# Nanobody mutations at the interface with a DUF2190 family protein

The target was a bacterial DUF2190 family protein.

Target sequence: MSQFNIGSKAFVAGEELEAYRRVKLSTGSGSQVEYADAGEACIGITAAKAALGEHVSVDLKSSGRTFKMVAAGVISAGGNVYGANDGKISATVSGSIIGKALEASTSDGEVVEGLFA

Starting nanobody, numbered sequentially: EVQLVESGGGVVQPGGSLRLSCAASGFTLSNYNMYWYRQAAGIERELIASIMTSGKTDYVDSVKGRFTISRDNSENTMYLQMNSLRAEDTGLYYCAASLSRGGFDGENYWGQGTLVTVSS

Computed backbone of the complex, before any changes:
Amino acid sequence: MSQFNIGSKAFVAGEELEAYRRVKLSTGSGSQVEYADAGEACIGITAAKAALGEHVSVDLKSSGRTFKMVAAGVISAGGNVYGANDGKISATVSGSIIGKALEASTSDGEVVEGLFA
Amino acid sequence: EVQLVESGGGVVQPGGSLRLSCAASGFTLSNYNMYWYRQAAGIERELIASIMTSGKTDYVDSVKGRFTISRDNSENTMYLQMNSLRAEDTGLYYCAASLSRGGFDGENYWGQGTLVTVSS
């Protein structure tokens, strides 16, 4: 029996991708992803590391769940978060608020639970 | 008009080398993420190398250490240096830009590609 994995989908990695990073569709592709940089919209969060050309599971932001996301610095619990380069999140304003942190981060590289807005 | 033209393919013996070129017109290629794909007979087109605007390069395991992606901004051209070629590298090679294959007025799709044949 197949079980639908609601809220996740596999994509081809268009660059080496780390886990828990925001990704966007590569331009003109429905099956390839790359990092969403600061101020860029994303389609979801990588669930694992993937090398170029490997499939990576992406937890889609439309699922309405909470997500583990890598911080690009200090973030206060309950604080607004913005997109940062290489698919990270930040408390530093860049474009629109993308969500809220549910945990604090004390340094770049920490994984925090958060919600998309 | 945005255009990508691949060249440099040919017939080469195993262990040999080729350098593929991807000449861009209508945009400055160093401002966009760029890719090489290849397609062997009966197989889906596969992504094999990428170069990001940051200069970050990535390769699939089957070509890592043998192929090098690069670009020459003065010639608006991306290259794929292919060394230690093997029979399984035979295929049609395409370049692509992260501008959207269908996202430009006048849309640039995958070109005809450049054929690489590795045979003794």

All structures and effects on binding described here were computed, not measured.

## CDR3 and the target surface around T27

The first step was S98N+S100L in the binder's CDR3, where S98 grazed target T27 and E34 and S100 rested against T27. The pair made a much poorer predicted binder, and the starting design stayed the baseline. No reliable pose emerged. The larger side chains may have crowded the target loop, but their effects could not be separated.

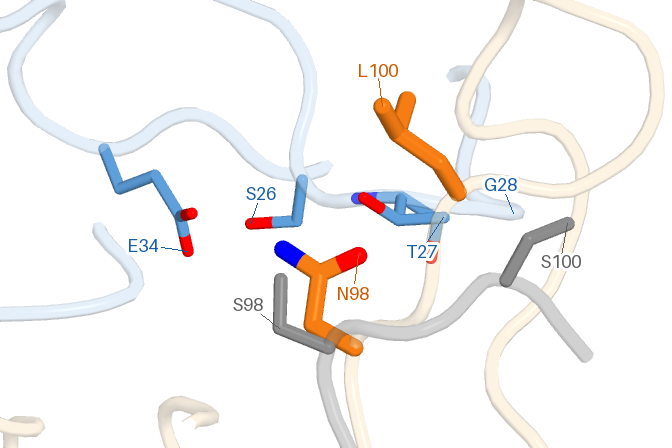
S98N+S100L laid onto the baseline pose, with old side chains in gray, new ones in orange and target S26, T27, G28 and E34 in blue. Here and below, any dashes link polar atoms that lie close in one sampled model; the text follows the consensus of the predictions, so the two can differ.

G103A added a methyl group to a CDR3 glycine that had no consistent contact with the target. This variant was a better predicted binder and became the baseline. A103 packed against target A41 and C42, while binder Y35 gained contact with target G14 and binder S100 eased off target T27. The methyl probably filled a small nonpolar space, and it may also have stiffened the loop.

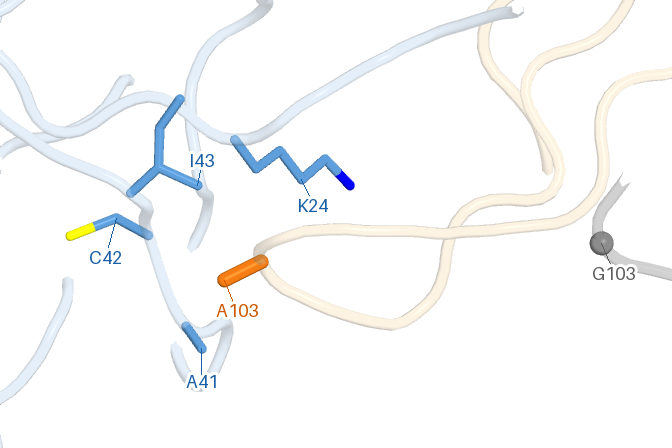
G103A near target K24, A41, C42 and I43, with the old binder laid onto the new pose.

## CDR1 and target E34

N33R+Y59M replaced binder N33, which hydrogen-bonded to target E34, and Y59 in CDR2, which only brushed target L52. The result was a far poorer predicted binder with no dependable pose. Arginine can pair with glutamate, but it may have been too long here, and Y59M could also have contributed.

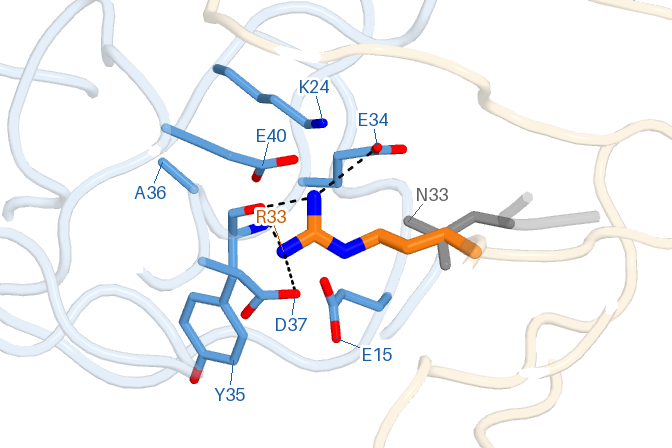
N33R among target residues including E15, K24, E34 and D37.

N33H changed the same partner of target E34 on its own. It too gave a much poorer predicted binder, which could not be placed with confidence. Histidine can donate a hydrogen bond, so the loss suggested that the size and geometry of the asparagine amide mattered.

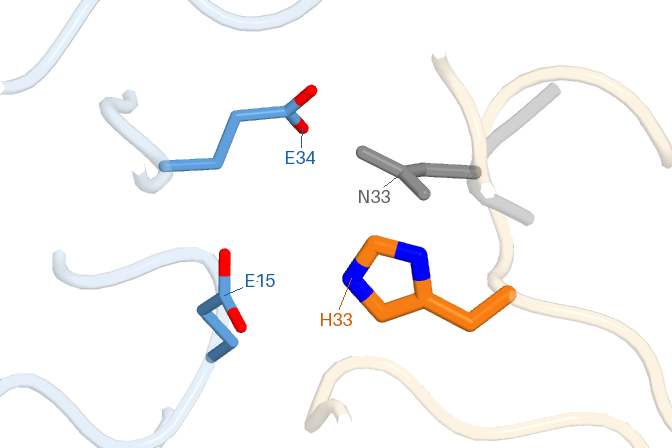
N33H beside target E15 and E34.

N33R+Y35N altered both CDR1 residues that hydrogen-bonded to target E34, including the tyrosine that lay against target G14. This was a far poorer predicted binder, and the baseline still carried only G103A. The pose was uncertain, but disrupted bonding to target E34 was a plausible cause.

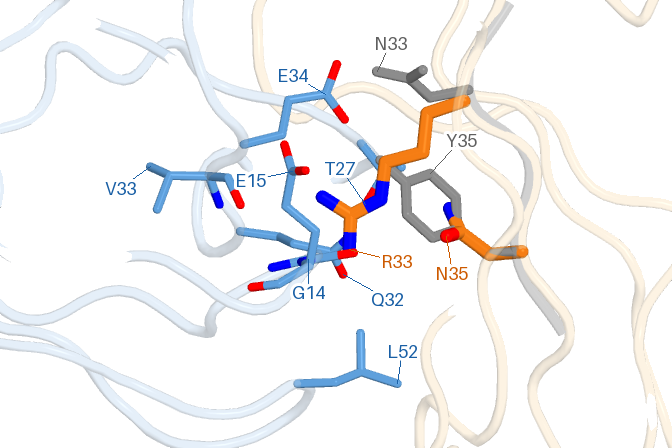
N33R+Y35N laid onto the baseline pose near target G14, E15, Q32 and E34.

## CDR3 beside target A41 and G28

In A103I+N108H, the binder's alanine had touched target A41 and C42, and its asparagine had touched target T27 and G28. The combination was a much poorer predicted binder and was dropped. No trustworthy structure resulted. Branched isoleucine may have overfilled a space that suited alanine, although the histidine could equally have been responsible.

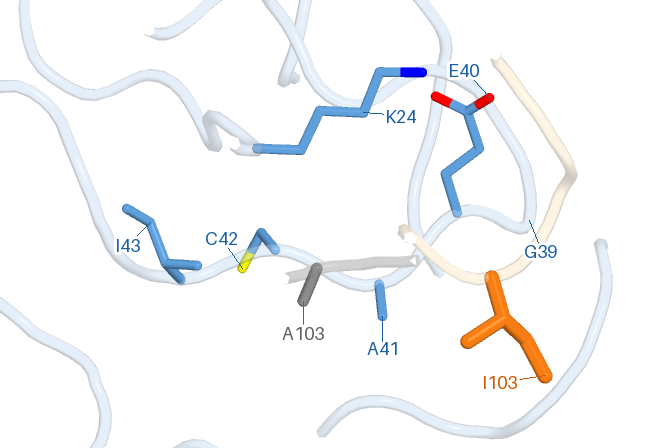
A103I laid onto the baseline pose near target K24, A41, C42 and I43.

## CDR2, CDR1 and the target's glutamates

K56S shortened a CDR2 lysine that formed a salt bridge with target E15 and a hydrogen bond to the backbone of E16. Serine made the design a far poorer predicted binder. Its contacts were unresolved, but the likely cost was the loss of a positive charge beside an acidic loop.

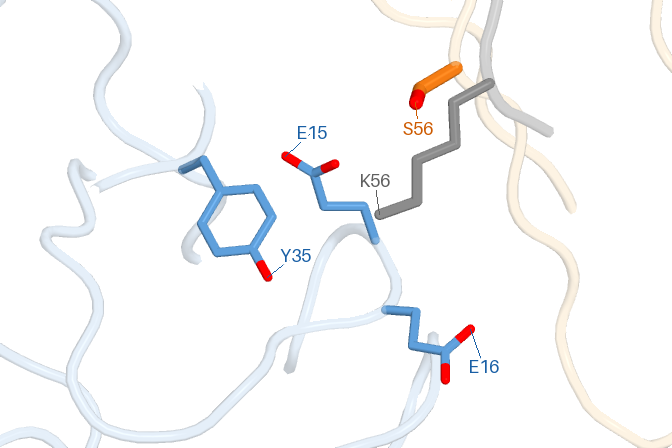
K56S with target E15, E16 and Y35.

D58S removed a binder carboxylate that sat close to the like charges of target E15 and E16. The aspartate had also hydrogen-bonded to the E16 backbone and packed against target E16 and L52. The variant was a poorer predicted binder and was not kept. S58 preserved the hydrogen bond and touched target E15, E16 and L52. Elsewhere, binder D61 came near the like charge of target E54, and binder Y35 lost contact with target G14. These shifts may have offset any relief from repulsion.

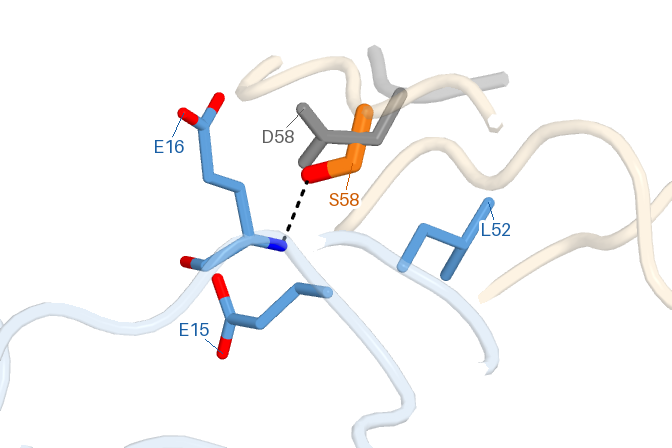
D58S with target E15, E16 and L52.

N33L+Y59V put aliphatic residues in place of the binder's asparagine, bonded to target E34, and its tyrosine at the edge of target L52. A much poorer predicted binder resulted, without a credible pose. Leucine is close to asparagine in size but has no side-chain donor, which fitted a need for the hydrogen bond, though Y59V was never tested alone.

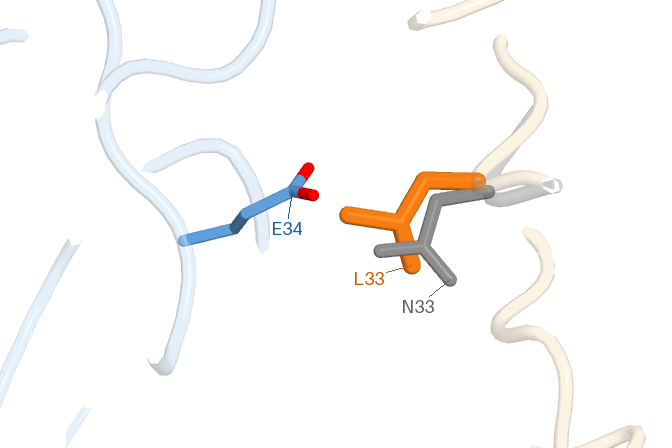
N33L laid onto the baseline pose beside target E34.

D58T returned to the CDR2 aspartate that bonded to the target's E16 backbone and lay against L52. Threonine gave a far poorer predicted binder than the baseline, a larger loss than serine had caused. No contacts could be assigned reliably. Both mutations removed the charge, so the extra penalty may have come from threonine's branching.

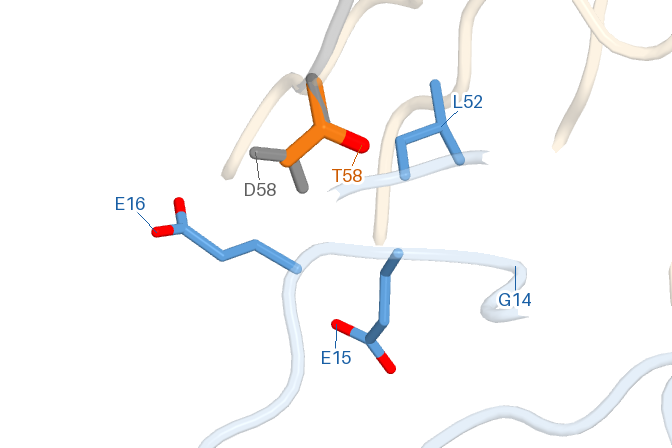
D58T with target G14, E15, E16 and L52.

## CDR3 along target K24 to G28

S98V changed a binder serine in light contact with target S26, T27 and E34. This single mutation was enough to make a much poorer predicted binder, with no settled pose. The position seemed to need a small side chain, a hydroxyl group, or both.

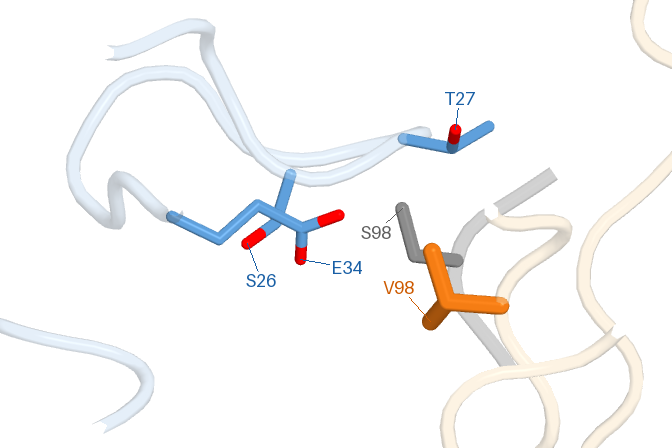
S98V with target S26, T27 and E34.

G106F placed an aromatic ring at a CDR3 position that had lacked any stable target contact. The design was a better predicted binder, so G106F joined G103A in the baseline. F106 lay across target L25, T27 and G28, while binder Y35 and N108 lost their packing against target G14 and G28, respectively. The surface buried by the ring probably outweighed those losses.

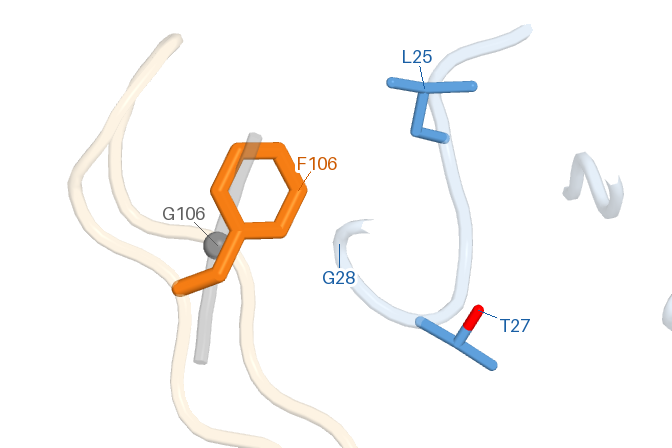
G106F with target L25, T27 and G28.

The next step, S100N+N108E, changed a binder serine that skimmed target K24 and L25 and an asparagine that leaned on target T27. Together they produced a better predicted binder, and both were carried forward. N100 packed against target K24 and hydrogen-bonded to the L25 backbone, while E108 hydrogen-bonded to the backbone of target G28. These bonds plausibly secured CDR3 at both ends of the segment, but neither mutation could be credited alone.

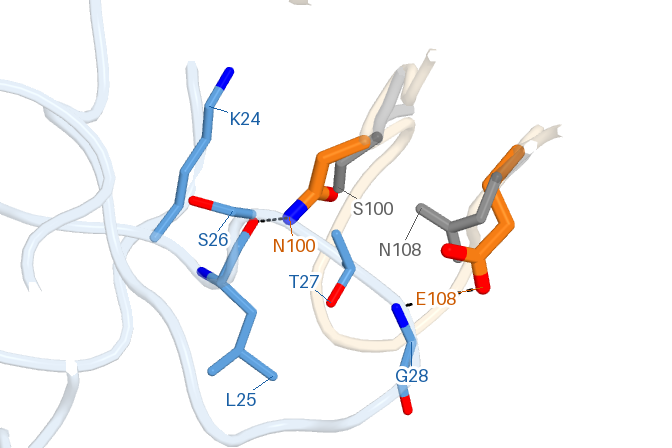
S100N+N108E along target K24, L25, S26, T27 and G28.

## Hydrogen bonds to the target backbone

S50R put a long, charged residue in place of a CDR2 serine that hydrogen-bonded to the backbone of target G14. It yielded a far poorer predicted binder whose placement was uncertain. Despite the glutamates nearby, arginine probably had no room so close to the target's main chain.

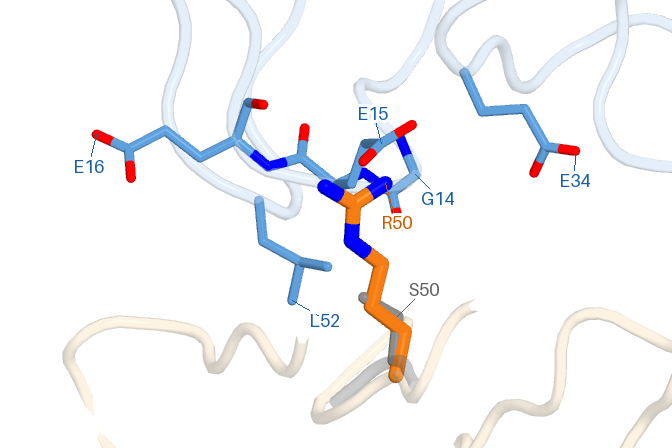
S50R laid onto the baseline pose near target G14, E15, E16, E34 and L52.

By the time of S98N+N100L, binder S98 was hydrogen-bonded to the backbone of target S26, and binder N100 touched target K24 and bonded to the L25 backbone. The double mutant was a much poorer predicted binder and was set aside. It had no reliable pose. As in the first step, crowding at 98 or a nonpolar side chain at 100 could have been the cause.

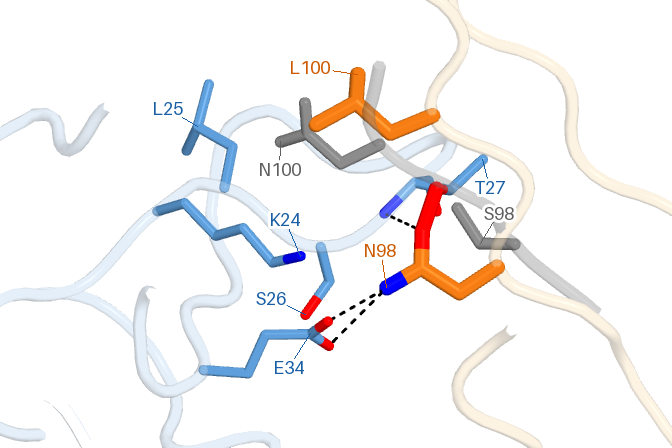
S98N+N100L with target K24, L25, S26, T27 and E34.

K56R kept the charge of the binder lysine that paired with target E15 and bonded to the E16 backbone. The variant was a far poorer predicted binder, and no dependable contacts were available to explain why. Taken with K56S, it suggested that lysine's shape mattered along with its charge.

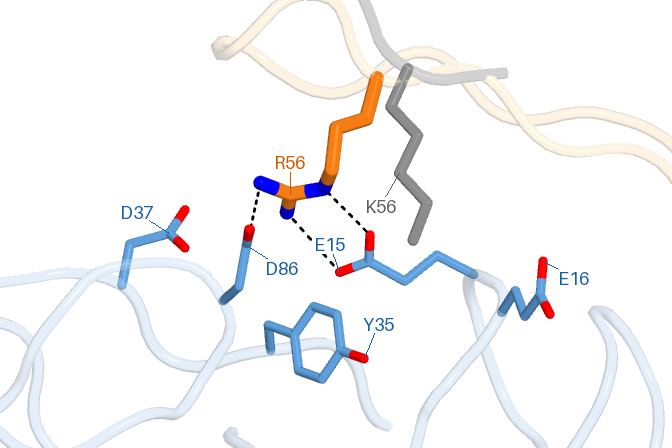
K56R with target E15, E16, Y35, D37 and D86.

## The whole interface

The best design carried S100N+G103A+G106F+N108E and was a far better predicted binder than the start. Its interface was modelled with confidence and also showed binder F104 against target L25.

Final sequence: EVQLVESGGGVVQPGGSLRLSCAASGFTLSNYNMYWYRQAAGIERELIASIMTSGKTDYVDSVKGRFTISRDNSENTMYLQMNSLRAEDTGLYYCAASLNRGAFDFEEYWGQGTLVTVSS

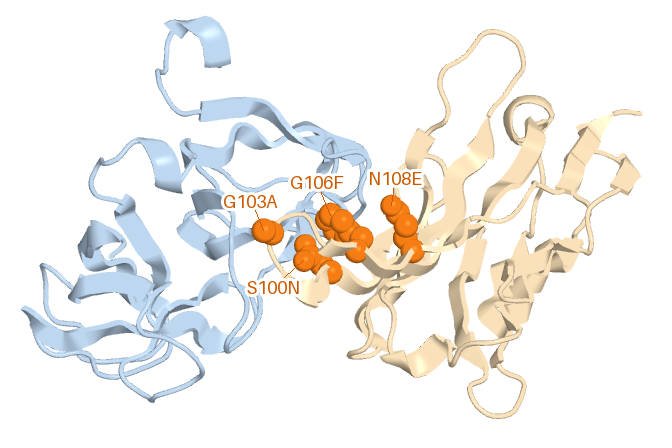
The final complex, with the target in pale blue, the binder in pale orange and side chains that differ from the start as orange spheres.

The predictions favored keeping the binder's polar contacts outside CDR3: N33 and Y35 bonded to target E34, Y37 to target Q32, and a small S50 to the target's G14 backbone. At target E15 and E16, they favored lysine at binder position 56 and, despite its like charge, aspartate at 58. Binder L47, M52 and V60 supplied nonpolar packing but were not varied.

In CDR3, where all the gains arose, the predictions favored a small alanine at 103 against target A41 and C42, and an aromatic ring at 106 over target L25 to G28. They also favored polar residues able to bond to the target backbone, namely S98 and the pair N100 and E108. They disfavored bulkier residues at binder positions 33, 50 and 98, serine or threonine at 58, and either shortening K56 or exchanging it for arginine.